A tryptophan, the only one in this YCII-related domain-containing protein from Micrococcales, sits at one edge of a site built from helices and neighbouring strands. A 77-residue minibinder meets that site with its own strands, a loop and a helix.

Target: MKYMLLIHVNQPSWDALTQEDMTRLQQAHHDAITELTASGELIETNVLGVDGSKVVRTRGGAPLVTDGPFTEGKEIAGGYYMLDCEGMTRATAIAARFVEAEFSPIDVRRVGPEDSHEHHE

Starting binder: MEIKVEVEKKGFILKINIERKGNRVKQRVSILKDGKVVKKFLYPFILNLSKVDDPDEFIKKLIDLQIDMFEKLVEAQ

The two are predicted to dock like this:
């Protein structure tokens, strides 16, 4: 089943990271990427751009475009993993390995409908 | 500033490209076989070197990690 791990950035916490923190962060992602590549569970991972991002709404039928990113607090989506893994328990265990989880939440969501469509095509 | 590294093992080629723009570092890593890219690796963050005492040594450690990953994946063949 497919899962998205949405990694958030709390900018003050990110700015406070020491060199040792950045080393631990890099190592955790390196280990996960290596292991998930070898197991075939990694679909993709990438950074989500903050600079130049936009938020779009409509008001009275007209588009309203403002600078982004969208946020409902101090947490901003900064990166993601797309996984093809066994289930939510596996997905959350992977997310728990990342140093970001110590200071910003990682949102773990199944991608696609919950369905019995395990097609054999 | 760019740093490019190539390593060959068992017919695979690792290409590492570290791009530094000021204090920001982007990492691009590819594995090739027979001239064809068989895997690309991107990271869900951009590192900031502003708090790193020795940026050159830090970048060398990043390269060492990528070589370690390459060797592990190739040995699994």
């Amino acid at each position: 089943m497919k899962y998205m791990l949405l990694i958030h950035v709390n900018q003050p916490s990110w700015d406070a990271l020491t060199q040792e923190d950045m080393t631990r962060l890099q190592q955790a992602h390196h280990d996960a990427i290596t292991e998930l590549t070898a197991s075939g569970e990694l679909i993709e991972t990438n950074v989500l751009g903050v600079d130049g991002s936009k938020v779009v709404r409509t008001r009275g039928g007209a588009p309203l475009v403002t600078d982004g990113p969208f946020t409902e607090g101090k947490e901003i989506a900064g990166g993601y993993y797309m996984l093809d893994c066994e289930g939510m328990t596996r997905a959350t265990a992977i997310a728990a390995r990342f140093v970001e989880a110590e200071f910003s939440p990682i949102d773990v969501r199944r991608v696609g409908p919950e369905d019995s469509h395990e097609h054999h095509e | 500033m760019e740093i490019k590294v190539e390593v060959e093992k068992k017919g695979f080629i690792l290409k590492i490209n570290i791009e530094r723009k000021g204090n920001r570092v982007k990492q691009r890593v590819s594995i090739l076989k027979d001239g064809k890219v068989v895997k690309k690796f991107l990271y869900p963050f951009i590192l900031n070197l502003s708090k790193v005492d020795d940026p050159d040594e830090f970048i060398k450690k990043l390269i060492d990690l990528q070589i370690d990953m390459f060797e592990k994946l190739v040995e699994a063949q």

Every structure and binding outcome here is a computer prediction, not a measurement. Each variant is made from the running best and compared with it. Replacements are always in the binder, and the residues they touch belong to the target.

## Variant 1

Binder strand residue F41 rests against target I33 and T37, while loop residue L47 grazes M22 and Q26. Do F41W and L47D loosen the binder's hold?

Prediction: Yes, the hold is reduced.

W41 keeps only I33, and D47 just reaches W14. Binder Y43 loses its backbone hydrogen bond to target V47, and binder P44 leaves I7 and Y81. A disturbed loop may be the cost, though either replacement could cause it.

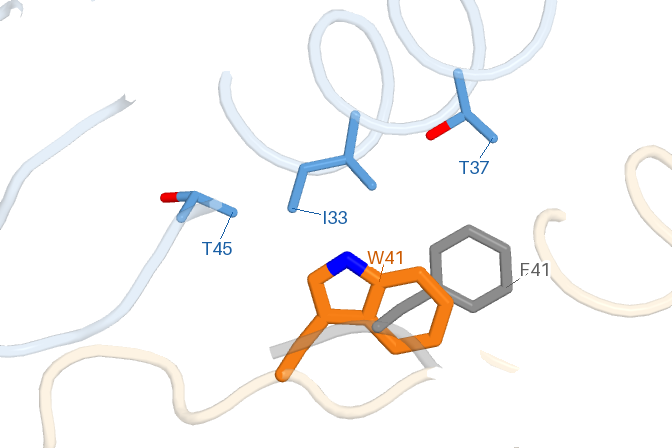
F41W near I33, T37 and T45, with the old side chain gray, the new one orange and target residues blue. Each close-up shows one of several predicted models, with close polar atoms joined by dashes; the discussion ignores those that don't recur across predictions.

## Variant 2

Binder Q27, on a strand, hydrogen-bonds to target Q26, and F41 covers I33 and T37. Do Q27N and F41R help or hurt?

Prediction: They hurt badly.

No reliable binding arrangement emerges. Asparagine may be too short for the bond, and arginine puts a charge beside greasy I33.

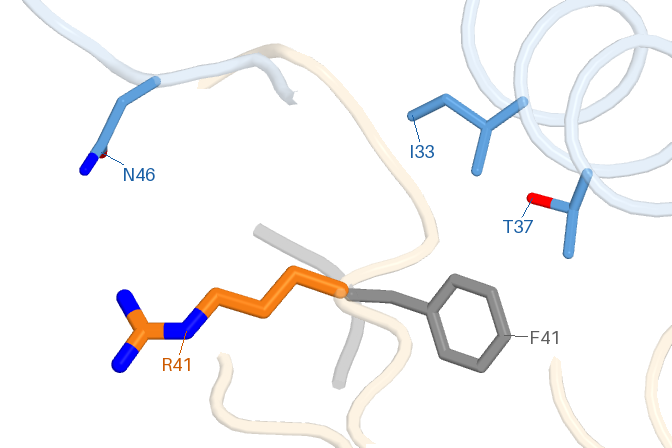
F41R, overlaid on the earlier pose, with target I33, T37 and N46.

## Variant 3

Binder R24 skims target D51, Y43 touches I33 and bonds to V47's backbone, and helix residue L65 meets H30. With R24F, Y43R and L65I, should we expect improvement?

Prediction: No, expect a steep decline.

The binder finds no convincing placement. Lost aromatic packing at 43 is one candidate among three changes.

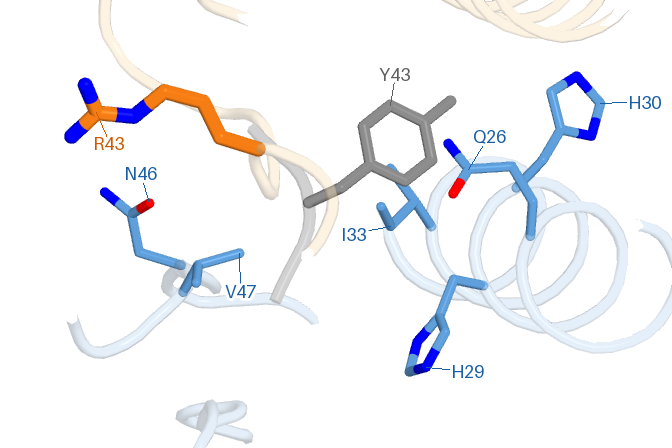
Y43R with target Q26, H29, H30, I33, N46 and V47.

## Variant 4

Binder loop residue N48 only brushes target M22. Does N48D weaken the grip?

Prediction: No, the grip becomes firmer, and N48D enters the running best.

D48 remains marginal, but binder K51 gains a hydrogen bond to W14's backbone and contact with M22. The new negative charge may help position that lysine.

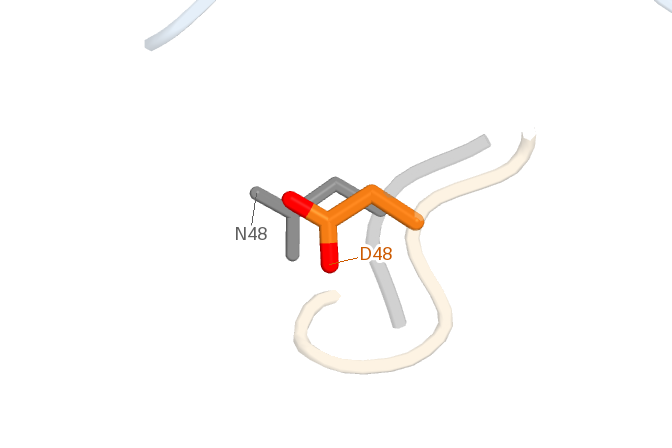
N48D, with no target residue close enough to draw.

## Variant 5

Binder P44 nestles among target I7, H29, G79 and Y81, while helix residue Q66 grazes H30. Are P44I and Q66S a help or a hindrance?

Prediction: A hindrance.

I44 trades that pocket for V47, the binder's Y43 backbone bond disappears, and S66 stays peripheral. Proline's compact, rigid ring probably suits the pocket better, though it is not tested alone.

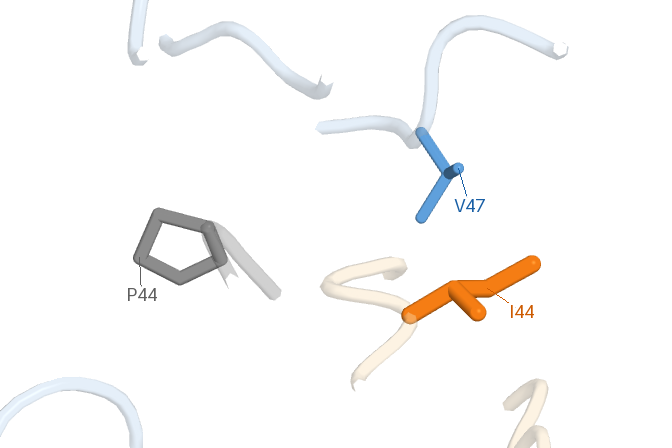
P44I beside target V47, with the old binder overlaid on the new pose.

## Variant 6

Binder strand residue K39 now barely reaches target T37 and L42, and helix residue F58 skims T23. Should K39R and F58L improve the binder?

Prediction: Yes, improvement is expected, and both are carried forward.

R39 settles against T37 and L58 against M22 and T23. Binder K61 and D54 gain hydrogen bonds to target Q27 and Q19. Smaller leucine may let the helix sit closer, but the credit cannot be divided.

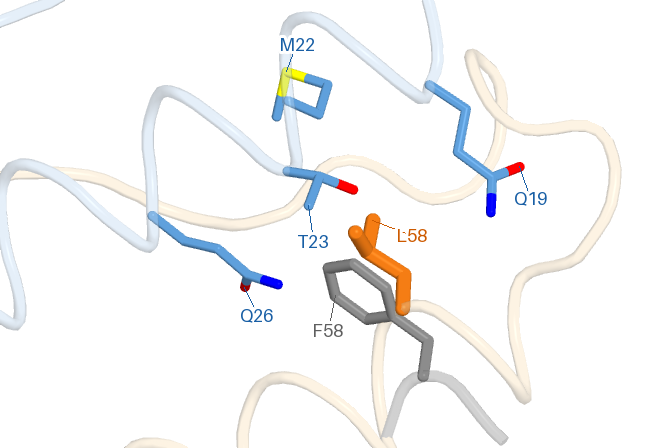
F58L with target Q19, M22, T23 and Q26.

## Variant 7

Binder Y43 lies against target I33 and bonds to V47 through its backbone. Does Y43W reduce the hold?

Prediction: Yes, sharply.

W43 loses both interactions, merely brushing Q26 and V47. Binder P44 leaves Y81, F45 leaves L25 and Q26, and D48 approaches the like charge of target D15. The larger ring seems to unseat the loop.

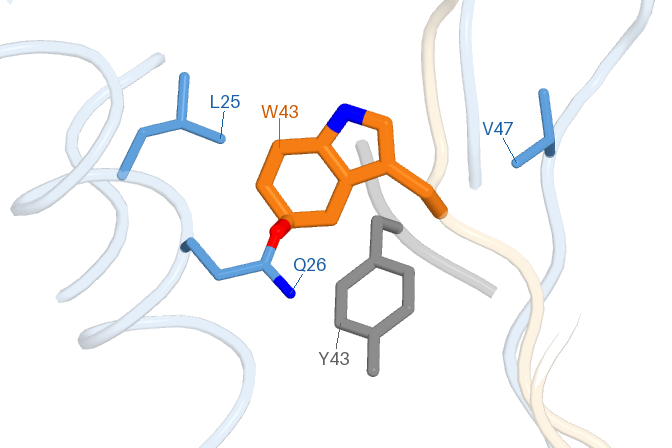
Y43W with target L25, Q26 and V47, the old binder overlaid on the new pose.

## Variant 8

In the binder's loop, P44 touches target I7, H29 and Y81, I46 touches V47, and K51 bonds to W14's backbone. Do P44Y, I46M and K51F help or hurt?

Prediction: They hurt severely.

No dependable pose remains. Tyrosine may overfill the proline's pocket, and phenylalanine cannot donate lysine's hydrogen bond.

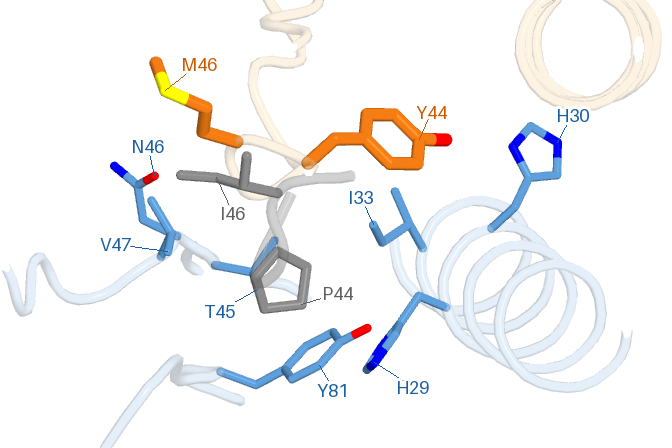
P44Y and I46M, overlaid on the earlier pose, near target H29, I33, V47 and Y81.

## Variant 9

Binder V52 rests on target Q19, L58 on M22 and T23, and helix residue L73 on T34, T37 and A38. If we introduce V52N, L58I and L73Y, should the binder improve?

Prediction: No, expect a large decline.

The complex is too uncertain to interpret. Three nonpolar contacts change shape or polarity together, leaving the cause open.

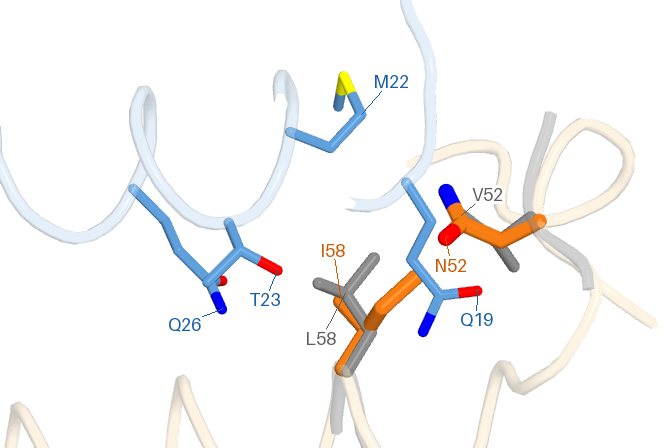
L58I and V52N, overlaid on the earlier pose, with target Q19, M22, T23 and Q26.

## Variant 10

Binder F41 touches target I33, and L58 touches M22 and T23. Do F41L and L58M loosen the hold?

Prediction: Yes, greatly.

Both replacements stay hydrophobic, yet no trustworthy pose results. Shape presumably matters at one or both positions.

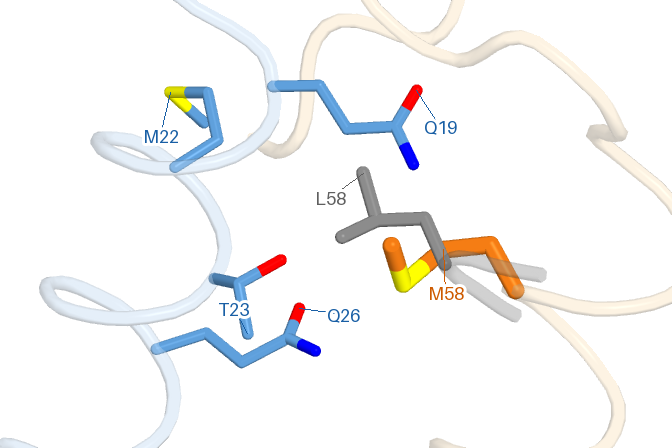
L58M with target Q19, M22, T23 and Q26.

## Variant 11

Binder strand residue L42 leans on target N46. Does L42V help or hurt?

Prediction: Neither, so the running best is unchanged.

V42 keeps that contact and adds backbone hydrogen bonds to T45 and N46, consistent with valine's liking for strands. Losses may offset this, including binder Y43's bond to V47 and D54's to Q19.

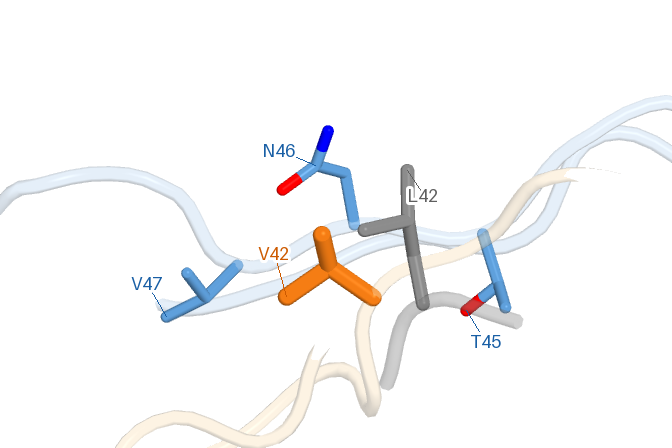
L42V with target T45, N46 and V47.

## Variant 12

Binder F41 and Y43 both touch target I33, while F45 lies against L25, Q26 and H29. Should we expect a gain from F41A, Y43R and F45L?

Prediction: No, expect a heavy loss.

No credible placement is found. Removing three aromatic rings probably strips too much packing from the target's helix.

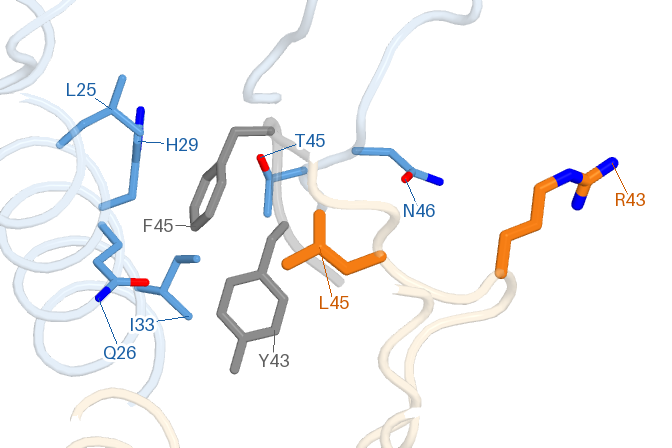
Y43R and F45L, overlaid on the earlier pose, near target L25, Q26, H29 and I33.

## Variant 13

Binder F41 touches target I33 and L42 touches N46, while helix residue K61 rests on T23 and hydrogen-bonds to Q27. Do F41W, L42V and K61Y weaken the hold?

Prediction: No, it becomes firmer, and all three join the running best.

W41 spans I33 and T45, V42 again pairs with the target's strand, and Y61 preserves lysine's contacts. Since L42V alone is neutral, the gain likely needs one or both new rings. F41W also appears in variant 1, so its value may depend on its company.

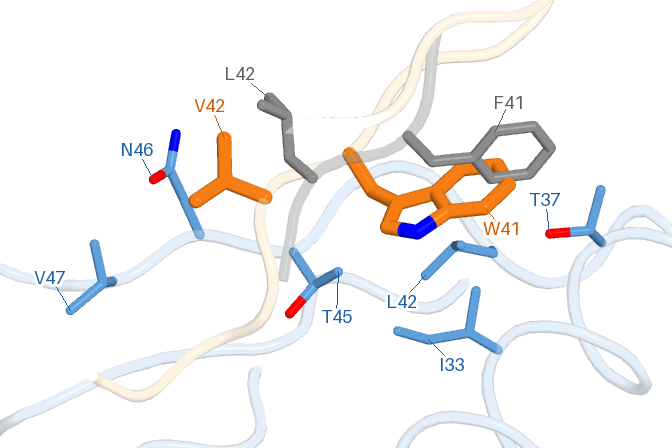
L42V and F41W with target I33, T37, L42, T45, N46 and V47.

## Variant 14

Binder Q66 sits at the fringe of target Q26 and H30. Does Q66K help or hurt?

Prediction: It helps, and the running best takes it on.

K66 is equally peripheral, while binder Y43 and F45 lose contact with H29 and W14, respectively. The contacts do not explain this gain.

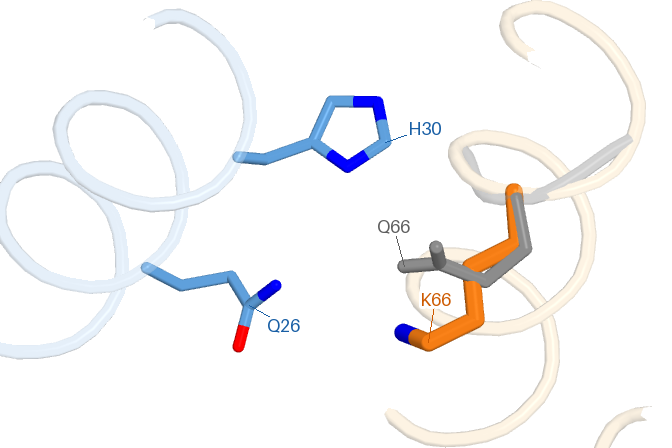
Q66K with target Q26 and H30.

## Variant 15

Binder F45 covers target L25, Q26 and H29, and helix residue L62 rests on Q26. Would F45K and L62Y bring an improvement?

Prediction: No, expect a major decline.

The binder shifts. K45 bonds to the backbone of W14 and D15, and Y62 bonds to T23, but binder R39 leaves T37 and W41 leaves T45. The new polar contacts apparently cannot make up for the original fit.

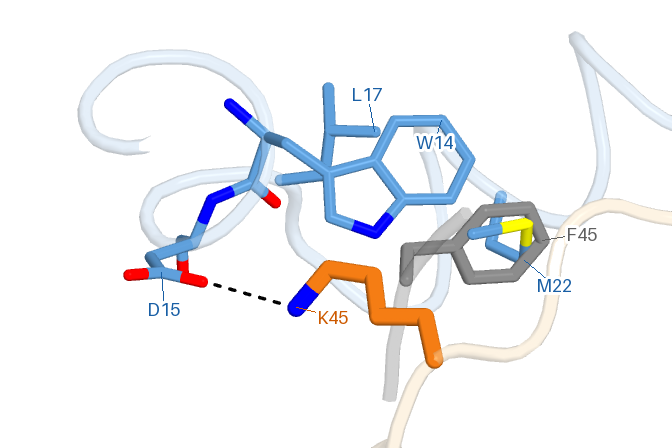
F45K with target W14, D15, L17 and M22, the old binder overlaid on the new pose.

## Variant 16

Binder W41 touches target I33 and T45, F45 touches L25, Q26 and H29, and V52 touches Q19. Do W41Q, F45S and V52Y reduce the grip?

Prediction: Yes, drastically.

Q41 only skims T45 and N46, S45 has no lasting contact, and binder V42 loses its strand pairing. Y52 reaches T18, Q19 and M22, which seemingly cannot repay the loss of two aromatic anchors.

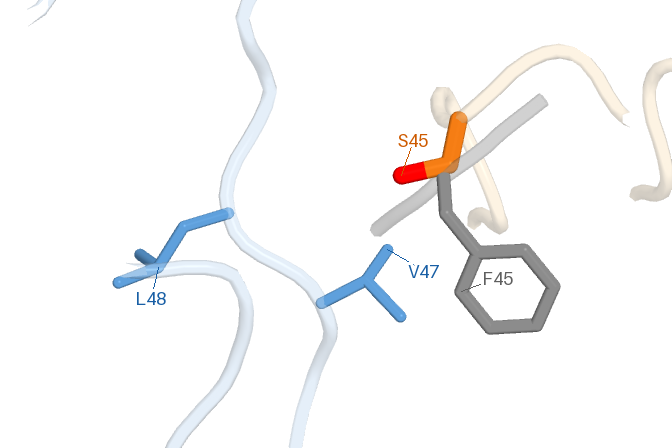
F45S with target V47 and L48, the old binder overlaid on the new pose.

## What this target wants

The overall best is variant 14, carrying K39R, F41W, L42V, N48D, F58L, K61Y and Q66K. It is predicted to bind far better than the start, with a confidently modelled interface.

Final binder: MEIKVEVEKKGFILKINIERKGNRVKQRVSILKDGKVVRKWVYPFILDLSKVDDPDELIKYLIDLKIDMFEKLVEAQ

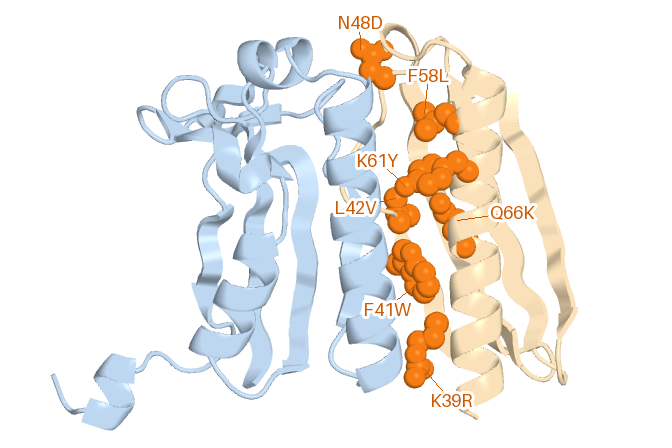
The final complex, with the target pale blue, the binder pale orange and changed side chains as orange spheres.

The predictions favor a ring-rich core at binder positions 41 to 45. That means an aromatic at 41 against target I33, tyrosine at 43 by H30 and I33, proline at 44 among I7, H29, G79 and Y81, and phenylalanine at 45 on L25, Q26 and H29. Valine at 42 supports backbone pairing with T45 and N46, though it brings no predicted gain alone.

Around this core, they favor binder D48 alongside K51, which bonds to the target's backbone near W14, and lysine at 66 for reasons that remain unclear. R39, L58 and Y61 are supported only in combinations. Nonpolar side chains at binder 46, 52, 62, 65, 69 and 73 complete the modelled interface.

They argue against tryptophan at 43, and against combinations that replace P44 or swap the core aromatics for small, aliphatic or polar residues. Extra contacts at the edge are not predicted to compensate for a dislodged core.